# Minibinder substitutions against a CheX-like domain

A cysteine set among methionines marks the binding site on the target, a chemotaxis phosphatase CheX-like domain-containing protein from Eubacteriales. The binder was a 90-residue miniprotein that met this site with two helices. Every structure and outcome here came from a prediction model's view of the interface, and none was measured in a lab.

Target sequence: MKPAIDVNYINPFLMSTMSIFESMVQTKLGVGKPAAGELKFENSMFIIQVGITGQMKGQVLLVIPQENAKKIASSMMCGMQVEELDEISRSALGELGNMIMGNTATLFSNQGIIIDITPPLSMSGNKLILQADIQSIRVPMLLEGEEFFSIYICVSKN

Starting binder: GRRRIKLSFDPDDLTSEEASALRLIAVVYDRALKKVGEEEVERIMEEFVEKVRRLLGLSDDELEIYVNVGGNRLEVRFRGERYVIEVIEE

The predicted pose of the binder on its target:
Amino acid sequence: MKPAIDVNYINPFLMSTMSIFESMVQTKLGVGKPAAGELKFENSMFIIQVGITGQMKGQVLLVIPQENAKKIASSMMCGMQVEELDEISRSALGELGNMIMGNTATLFSNQGIIIDITPPLSMSGNKLILQADIQSIRVPMLLEGEEFFSIYICVSKN
Amino acid sequence: GRRRIKLSFDPDDLTSEEASALRLIAVVYDRALKKVGEEEVERIMEEFVEKVRRLLGLSDDELEIYVNVGGNRLEVRFRGERYVIEVIEE
Repeated sequence: MKPAIDVNYINPFLMSTMSIFESMVQTKLGVGKPAAGELKFENSMFIIQVGITGQMKGQVLLVIPQENAKKIASSMMCGMQVEELDEISRSALGELGNMIMGNTATLFSNQGIIIDITPPLSMSGNKLILQADIQSIRVPMLLEGEEFFSIYICVSKN
Repeated sequence: GRRRIKLSFDPDDLTSEEASALRLIAVVYDRALKKVGEEEVERIMEEFVEKVRRLLGLSDDELEIYVNVGGNRLEVRFRGERYVIEVIEE
């Protein structure tokens, strides 16, 4: 049986994502309804994975449709065109993930919860299936009311 | 020929967020050198650095850049420390 969603423990991830997207991507995100999520993706995705250790363990995934990942990378790079997710674009998206998780670690530290993050990894493909030992919570992130990408929070207390 | 970015710093001197910002400055510089004319590189980099200032709550003099126009080197001064970003063709 999958545990119920505790929104309070996911809020630092959401607040950090919204803050970093506003600063670095000039994009004001809304937050969709959290739900239990499966790490099985039917469409062509770009995924940024960041691991978590310390008082919490697991991983967080930013799961982004490839065309939206190109738009994000372009916005981060001051509107320079991104036709393909090349090494430069993937590096930019990886640093975005690292900034989000670094800010998340700071927010948790302010609550007395100490975590460390791993360097980001990226992957892309069609019909990806990922394995996790921890139940995933999926949170859609919205641009003007429409899902732009999703965050998968796969963490638990250590 | 591959292009690569030459940048080094002591990770203990920077927060995770600051280190990512510095690395991202380098990534944007590499892209700008490839995609825009020499005259626009400085404008693009100053535009991007302003995003970083807002992110980190920095004044203008806490984060400064010096672009070598027509070259491949960018100097970043962050709170008095100097970092050099060089894009290398191999």

The binder's first helix lay along target E95 and M99 and ran on toward M77 and M80, while its second helix faced target M24 and C78. Each design was made from the working design, meaning the best one up to that point, and compared with it. All substitutions were in the binder.

Design 1. The model suggested that A32V, I44V and R54F together left affinity for the target far lower than before. Binder A32 had rested against target M80, I44 had grazed C78 and M80, and R54 had only brushed Q26. The variant could not be placed reliably, so there were no new contacts to read. A branched valine may have crowded the space beside M80, but the loss could not be assigned to any one substitution.

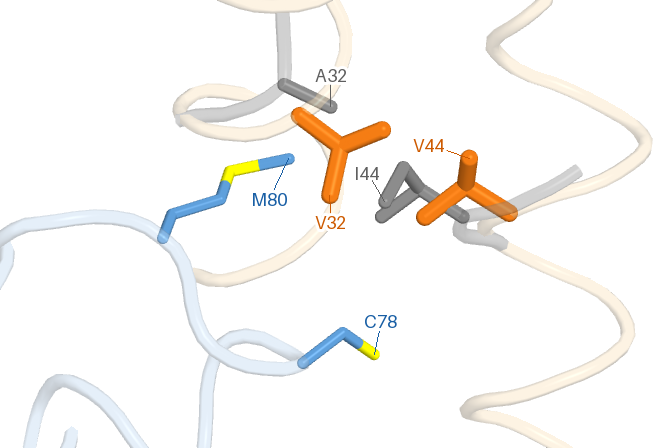
I44V and A32V are shown near target C78 and M80, with old side chains in gray, new ones in orange and target residues in blue. Throughout, dashed lines are the polar contacts of just the one model drawn; the discussion ignores those that don't recur across predictions.

Design 2. Versus the working design, the variant with D30P, E47M and L55Q was predicted to bind far worse. Binder D30 had been at the fringe of target I88, E47 had lain against C78, and L55 had nestled among S23, M24 and M99. No dependable binding arrangement emerged. Proline lacks the backbone NH that a helix uses for hydrogen bonding, so disruption of the first helix was one plausible cause, though it was not tested alone.

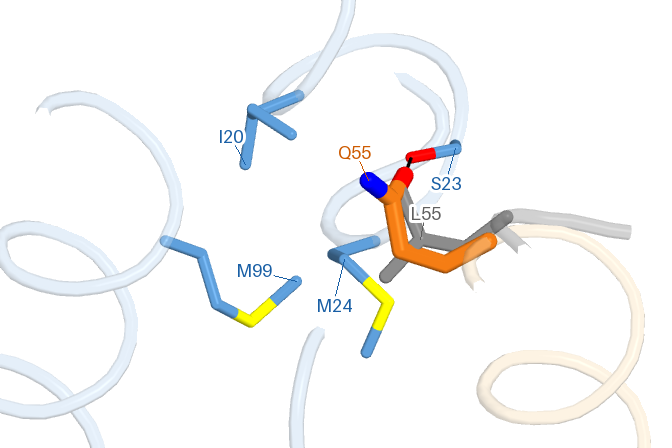
L55Q is shown with target I20, S23, M24 and M99.

Design 3. The K51R variant was about the same as the working design in predicted binding. Lysine had hydrogen-bonded to the backbone of target M24, S75 and M76, and to Q26. Arginine kept the backbone bonds to M24 and S75 and lay against Q26 and C78. Both side chains are long, positively charged hydrogen-bond donors, which probably let one stand in for the other. The working design kept its lysine.

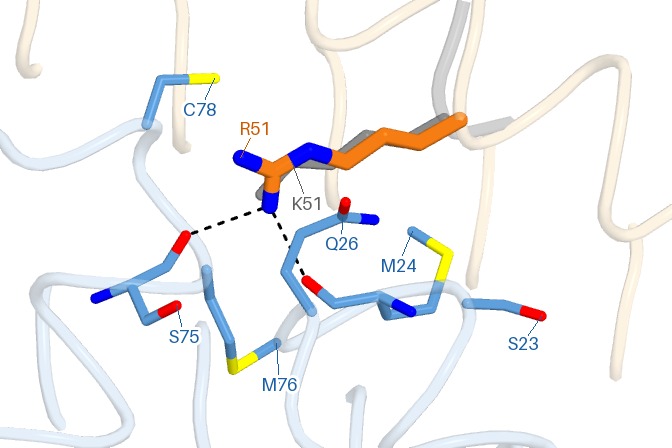
K51R is shown with target S23, M24, Q26, S75, M76 and C78.

Design 4. All told, the variant with S20F, K35F and I44M was expected to bind the target far more weakly. Binder S20 had hydrogen-bonded to target E95 and N98 while touching M99, whereas K35 and I44 had made only glancing contact around M80. The model found no convincing complex. A phenyl ring may have been too large for the space that serine occupied, although the other two substitutions could also have contributed.

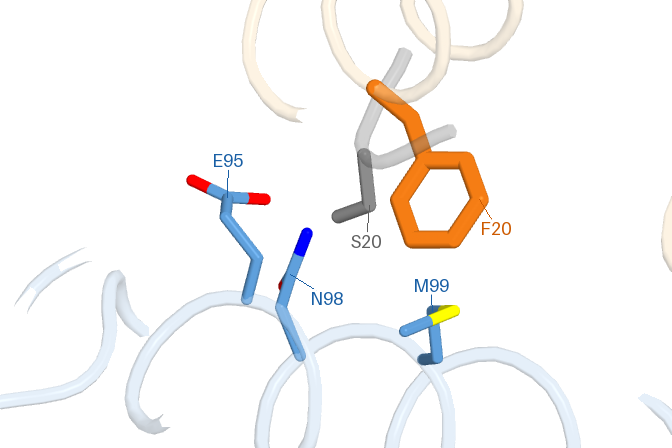
S20F is shown with target E95, N98 and M99.

Design 5. For the V27I variant, the modelled strength of binding persisted at about the same level. Valine had touched target I88 and A92, while isoleucine touched S91 and A92, and binder S20 picked up packing against E95. The extra carbon seemed to shift the contact along the target helix without improving it, and valine stayed.

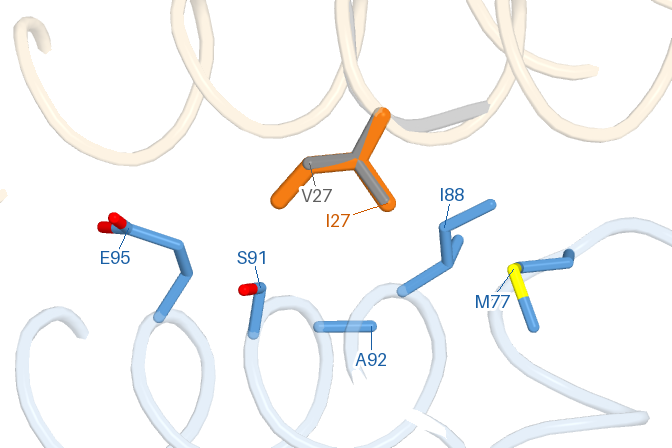
V27I is shown with target M77, I88, S91, A92 and E95.

Design 6. With R23E, L24R and I44L, the binder appeared in the prediction to hold the target far less tightly. Binder R23 had formed a salt bridge with target E95, and L24 had sat among M76, A92, E95 and M99. The variant's position on the target was too uncertain to give contacts. In the earlier geometry, R23E would have set like charges together and L24R would have pushed a charge into a largely nonpolar pocket. Either could account for the loss, and a part for I44L could not be excluded.

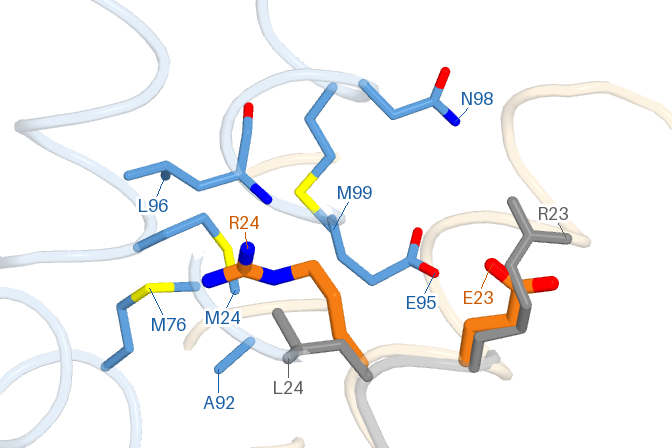
L24R and R23E are shown with the variant laid onto the earlier design's pose, near target M76, A92, E95 and M99.

Design 7. The model suggested that F48L left affinity for the target higher than before. Phenylalanine had contacted target M24 and C78, and leucine kept only C78. Elsewhere, binder E17 gained contact with M99 and S20 with E95. Binder L24 lost E95, V27 lost A92, and K51 lost its backbone bond to M76. The smaller side chain may have let the helices settle differently, but this mix of changes did not clearly explain the gain. F48L was carried into the working design.

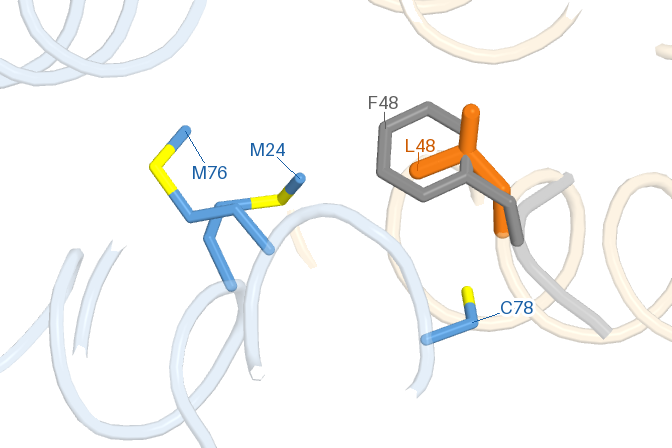
F48L is shown with target M24, M76 and C78.

Design 8. Versus the working design, the combination of V27Q, K51A and L55G bound far worse in the model. Binder Q27 hydrogen-bonded to target S91 but gave up valine's contact with I88. A51 still touched M24 but could not make lysine's bonds to the backbone of M24 and S75. G55 lost leucine's packing against M24 and M99, and binder E17 and S20 also came away from M99. New contacts from binder S20 to N98 and V52 to M24 did not compensate. The lost backbone bonds and a glycine-loosened helix were both plausible causes.

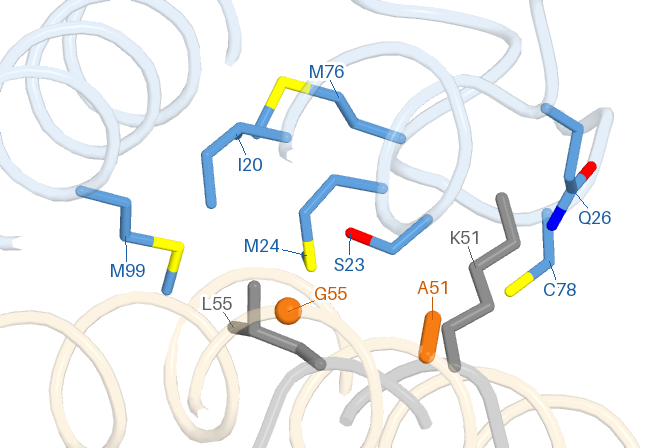
K51A and L55G are shown with target I20, S23, M24, Q26, M76, C78 and M99.

Design 9. The variant with R43M, I44T and L55Q was predicted to be a far weaker binder than the working design. Binder R43 had only skimmed target C78, but I44 by now lay against C78 and M80, and L55 against M24 and M99. No trustworthy pose was obtained. Two nonpolar side chains facing sulfur-containing residues had become polar at once, which may have cost hydrophobic contact, although their separate effects were unknown.

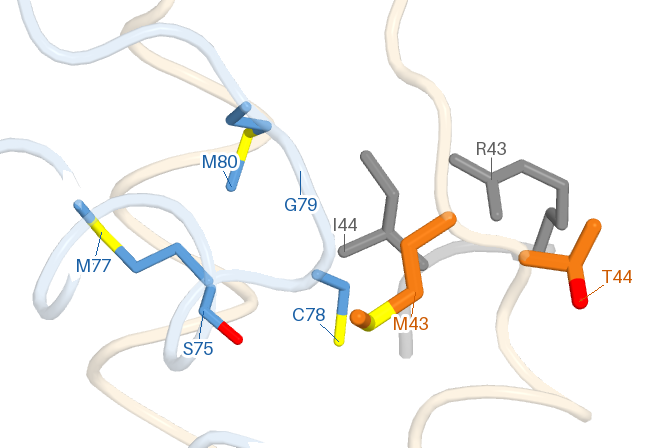
I44T and R43M are shown with the variant laid onto the earlier design's pose, near target S75, M77, C78, G79 and M80.

Design 10. All told, the S20A variant was computed to bind the target more strongly. Serine's hydrogen bonds to target E95 and N98 disappeared, and alanine fitted against E95, N98 and M99, while binder L24 regained contact with E95. Those bonds had apparently been worth little, as can happen when a hydroxyl must give up water to form them. Alanine also favors a helix more than serine does, and it is small enough for a close approach. S20A joined F48L in the working design.

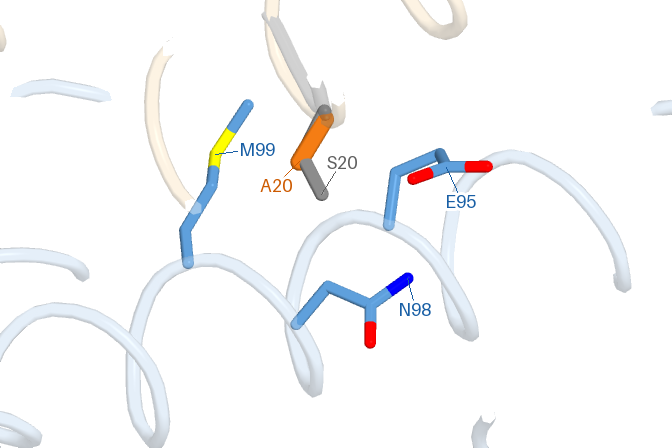
S20A is shown with target E95, N98 and M99.

Design 11. For the E64Q variant, the predicted strength of binding held roughly steady. Binder position 64 lay in the second strand, and neither glutamate nor glutamine made lasting contact with the target. Removing a charge away from the interface seemed to matter little, and the substitution was not kept.

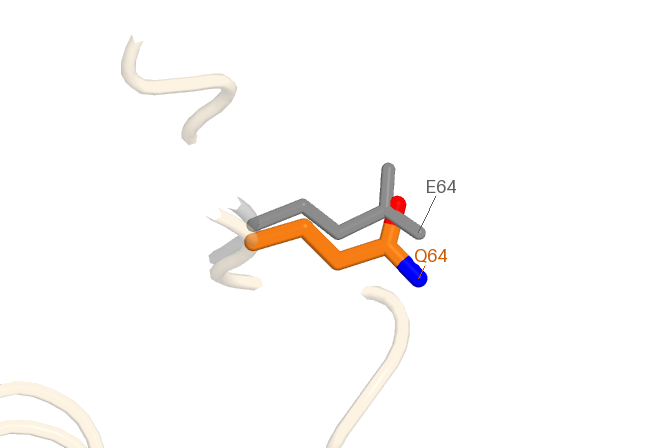
E64Q is shown with no target residue close enough to be drawn.

Design 12. With E17L, K51R and N68D, the modelled binder appeared to grip the target more tightly. Binder E17 had touched target M99, G102 and N103, whereas leucine touched only M99, a good chemical match for a nonpolar side chain. R51 kept the backbone bonds to M24 and S75 and lay against M24, Q26 and C78, without lysine's hydrogen bond to Q26. Position 68, in the second strand, stayed clear of the target. Binder V36 gained contact with M80, and L55 lost M99. K51R alone had been neutral in an earlier background, which made E17L a candidate for the gain, but it was never isolated. All three substitutions entered the working design.

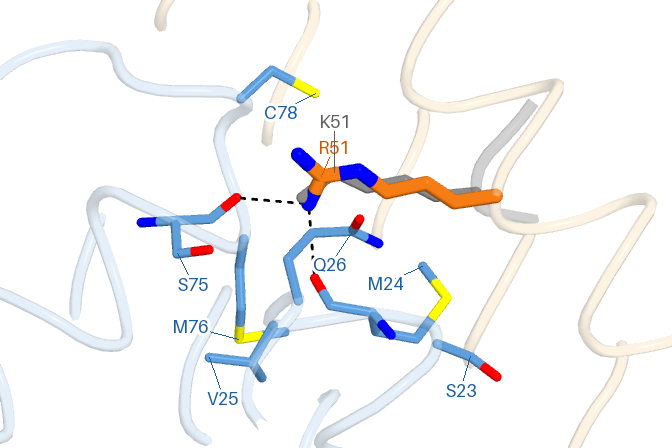
K51R is shown with target S23, M24, V25, Q26, S75, M76 and C78.

Design 13. The model suggested that R51E left affinity for the target lower than before. Glutamate touched target M24 and hydrogen-bonded to Q26, but arginine's bonds to the backbone of M24 and S75 were gone, as was its contact with C78. Binder V36 also lost M80 and L55 lost I20, while L48 gained C78. Target M24 and S75 lie near helix ends, where backbone carbonyls are often free to accept hydrogen bonds. Lysine and arginine can donate to them and a charged glutamate cannot, which probably explained the drop. Arginine stayed.

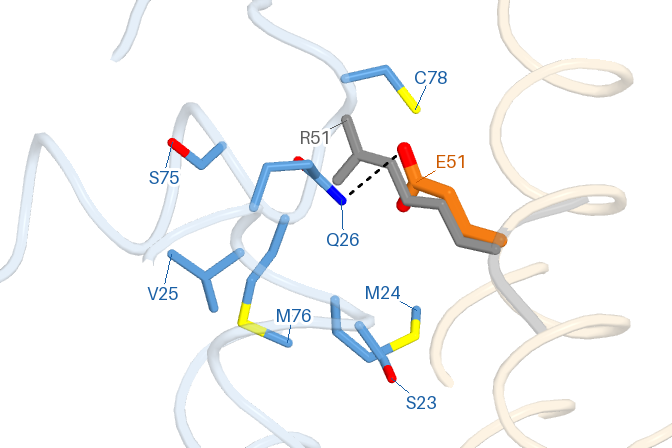
R51E is shown with target S23, M24, V25, Q26, S75, M76 and C78.

Design 14. Versus the working design, L55A was expected to bind about equally well. Leucine had covered target I20, S23 and M24, and alanine reached only M24. Meanwhile binder L17 gained G102 and N103, and A21 gained M99 as L24 lost it. These shifts may have offset the smaller side chain. Leucine was retained, but its bulk seemed dispensable here, a reason not to blame position 55 alone for the losses in designs 2, 8 and 9.

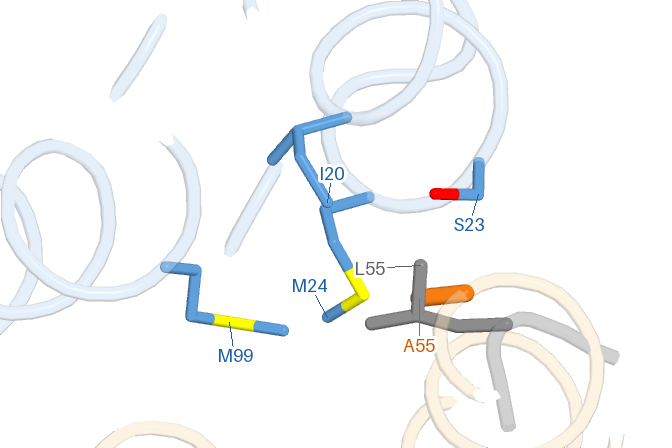
L55A is shown with target I20, S23, M24 and M99.

Design 15. The V27I variant, made in this later background, was much like the working design in computed binding. Valine had touched target I88, S91 and A92. Isoleucine kept S91 and A92 but not I88, and binder L24 lost contact with E95. As in design 5, the patch seemed to accept either branched nonpolar residue, and valine remained.

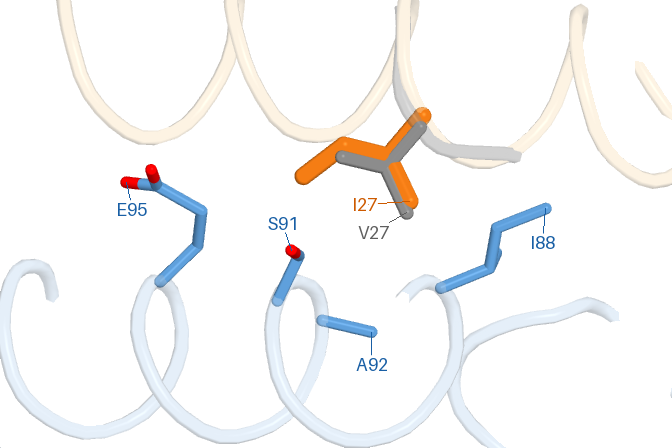
V27I is shown with target I88, S91, A92 and E95.

Design 16. All told, the K35R variant was predicted to bind the target about as strongly as before. Lysine had only grazed target M80. Arginine formed a hydrogen bond to the backbone of Q81 and a salt bridge with E83, while binder V36 lost its contact with M80. Polar contacts at the rim of an interface compete with water, so they may have added little or merely balanced the lost packing. K35R was not adopted.

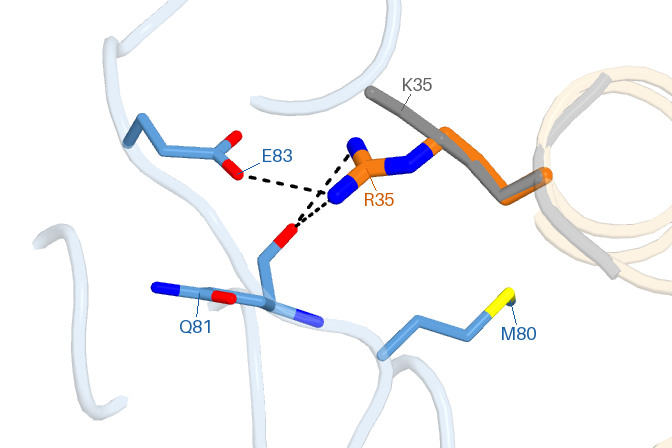
K35R is shown with target M80, Q81 and E83.

The best design overall was design 12, which differed from the start by E17L, S20A, F48L, K51R and N68D. Its predicted binding was far better than that of the starting binder, and its interface was modelled with confidence.

Final binder: GRRRIKLSFDPDDLTSLEAAALRLIAVVYDRALKKVGEEEVERIMEELVERVRRLLGLSDDELEIYVDVGGNRLEVRFRGERYVIEVIEE

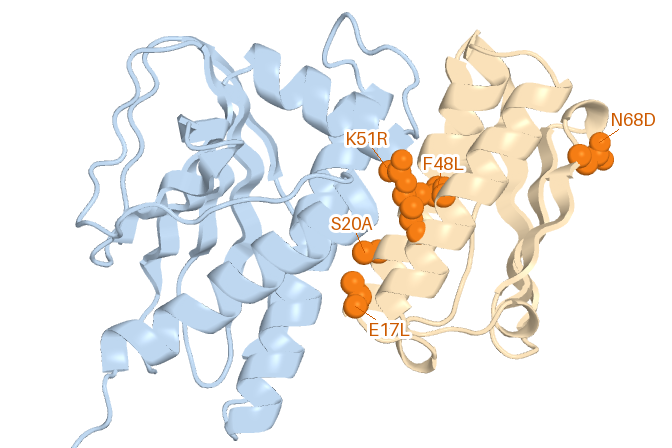
The whole final complex is shown with the target in pale blue, the binder in pale orange and the side chains that differ from the start as orange spheres.

Against this target, the predictions favored nonpolar side chains over the methionines, with charged residues at their edges. On the binder's first helix, L17 and A20 met target M99, and L24 filled the pocket among M76, A92, E95 and M99. V27, V28, A32 and the loop residue V36 covered target I88, A92, M77 and M80 between them. Binder R23 and R31 formed salt bridges with target E95 and D86. On the second helix, I44 and E47 lay against target C78, and V52 and L55 against M24. Many of these residues were never varied alone, so their importance was inferred from contacts.

The clearest predicted preferences were for alanine over serine at binder position 20, leucine over phenylalanine at 48, and a long positive donor at 51 to reach the target backbone at M24 and S75. Isoleucine at 27, arginine at 35 and alanine at 55 were tolerated without benefit. The predictions argued directly against an acidic residue at 51. On the weaker evidence of combined substitutions, they also discouraged a bulky ring at 20, an acid at 23, a charge at 24, proline or glycine within the helices, and replacing I44.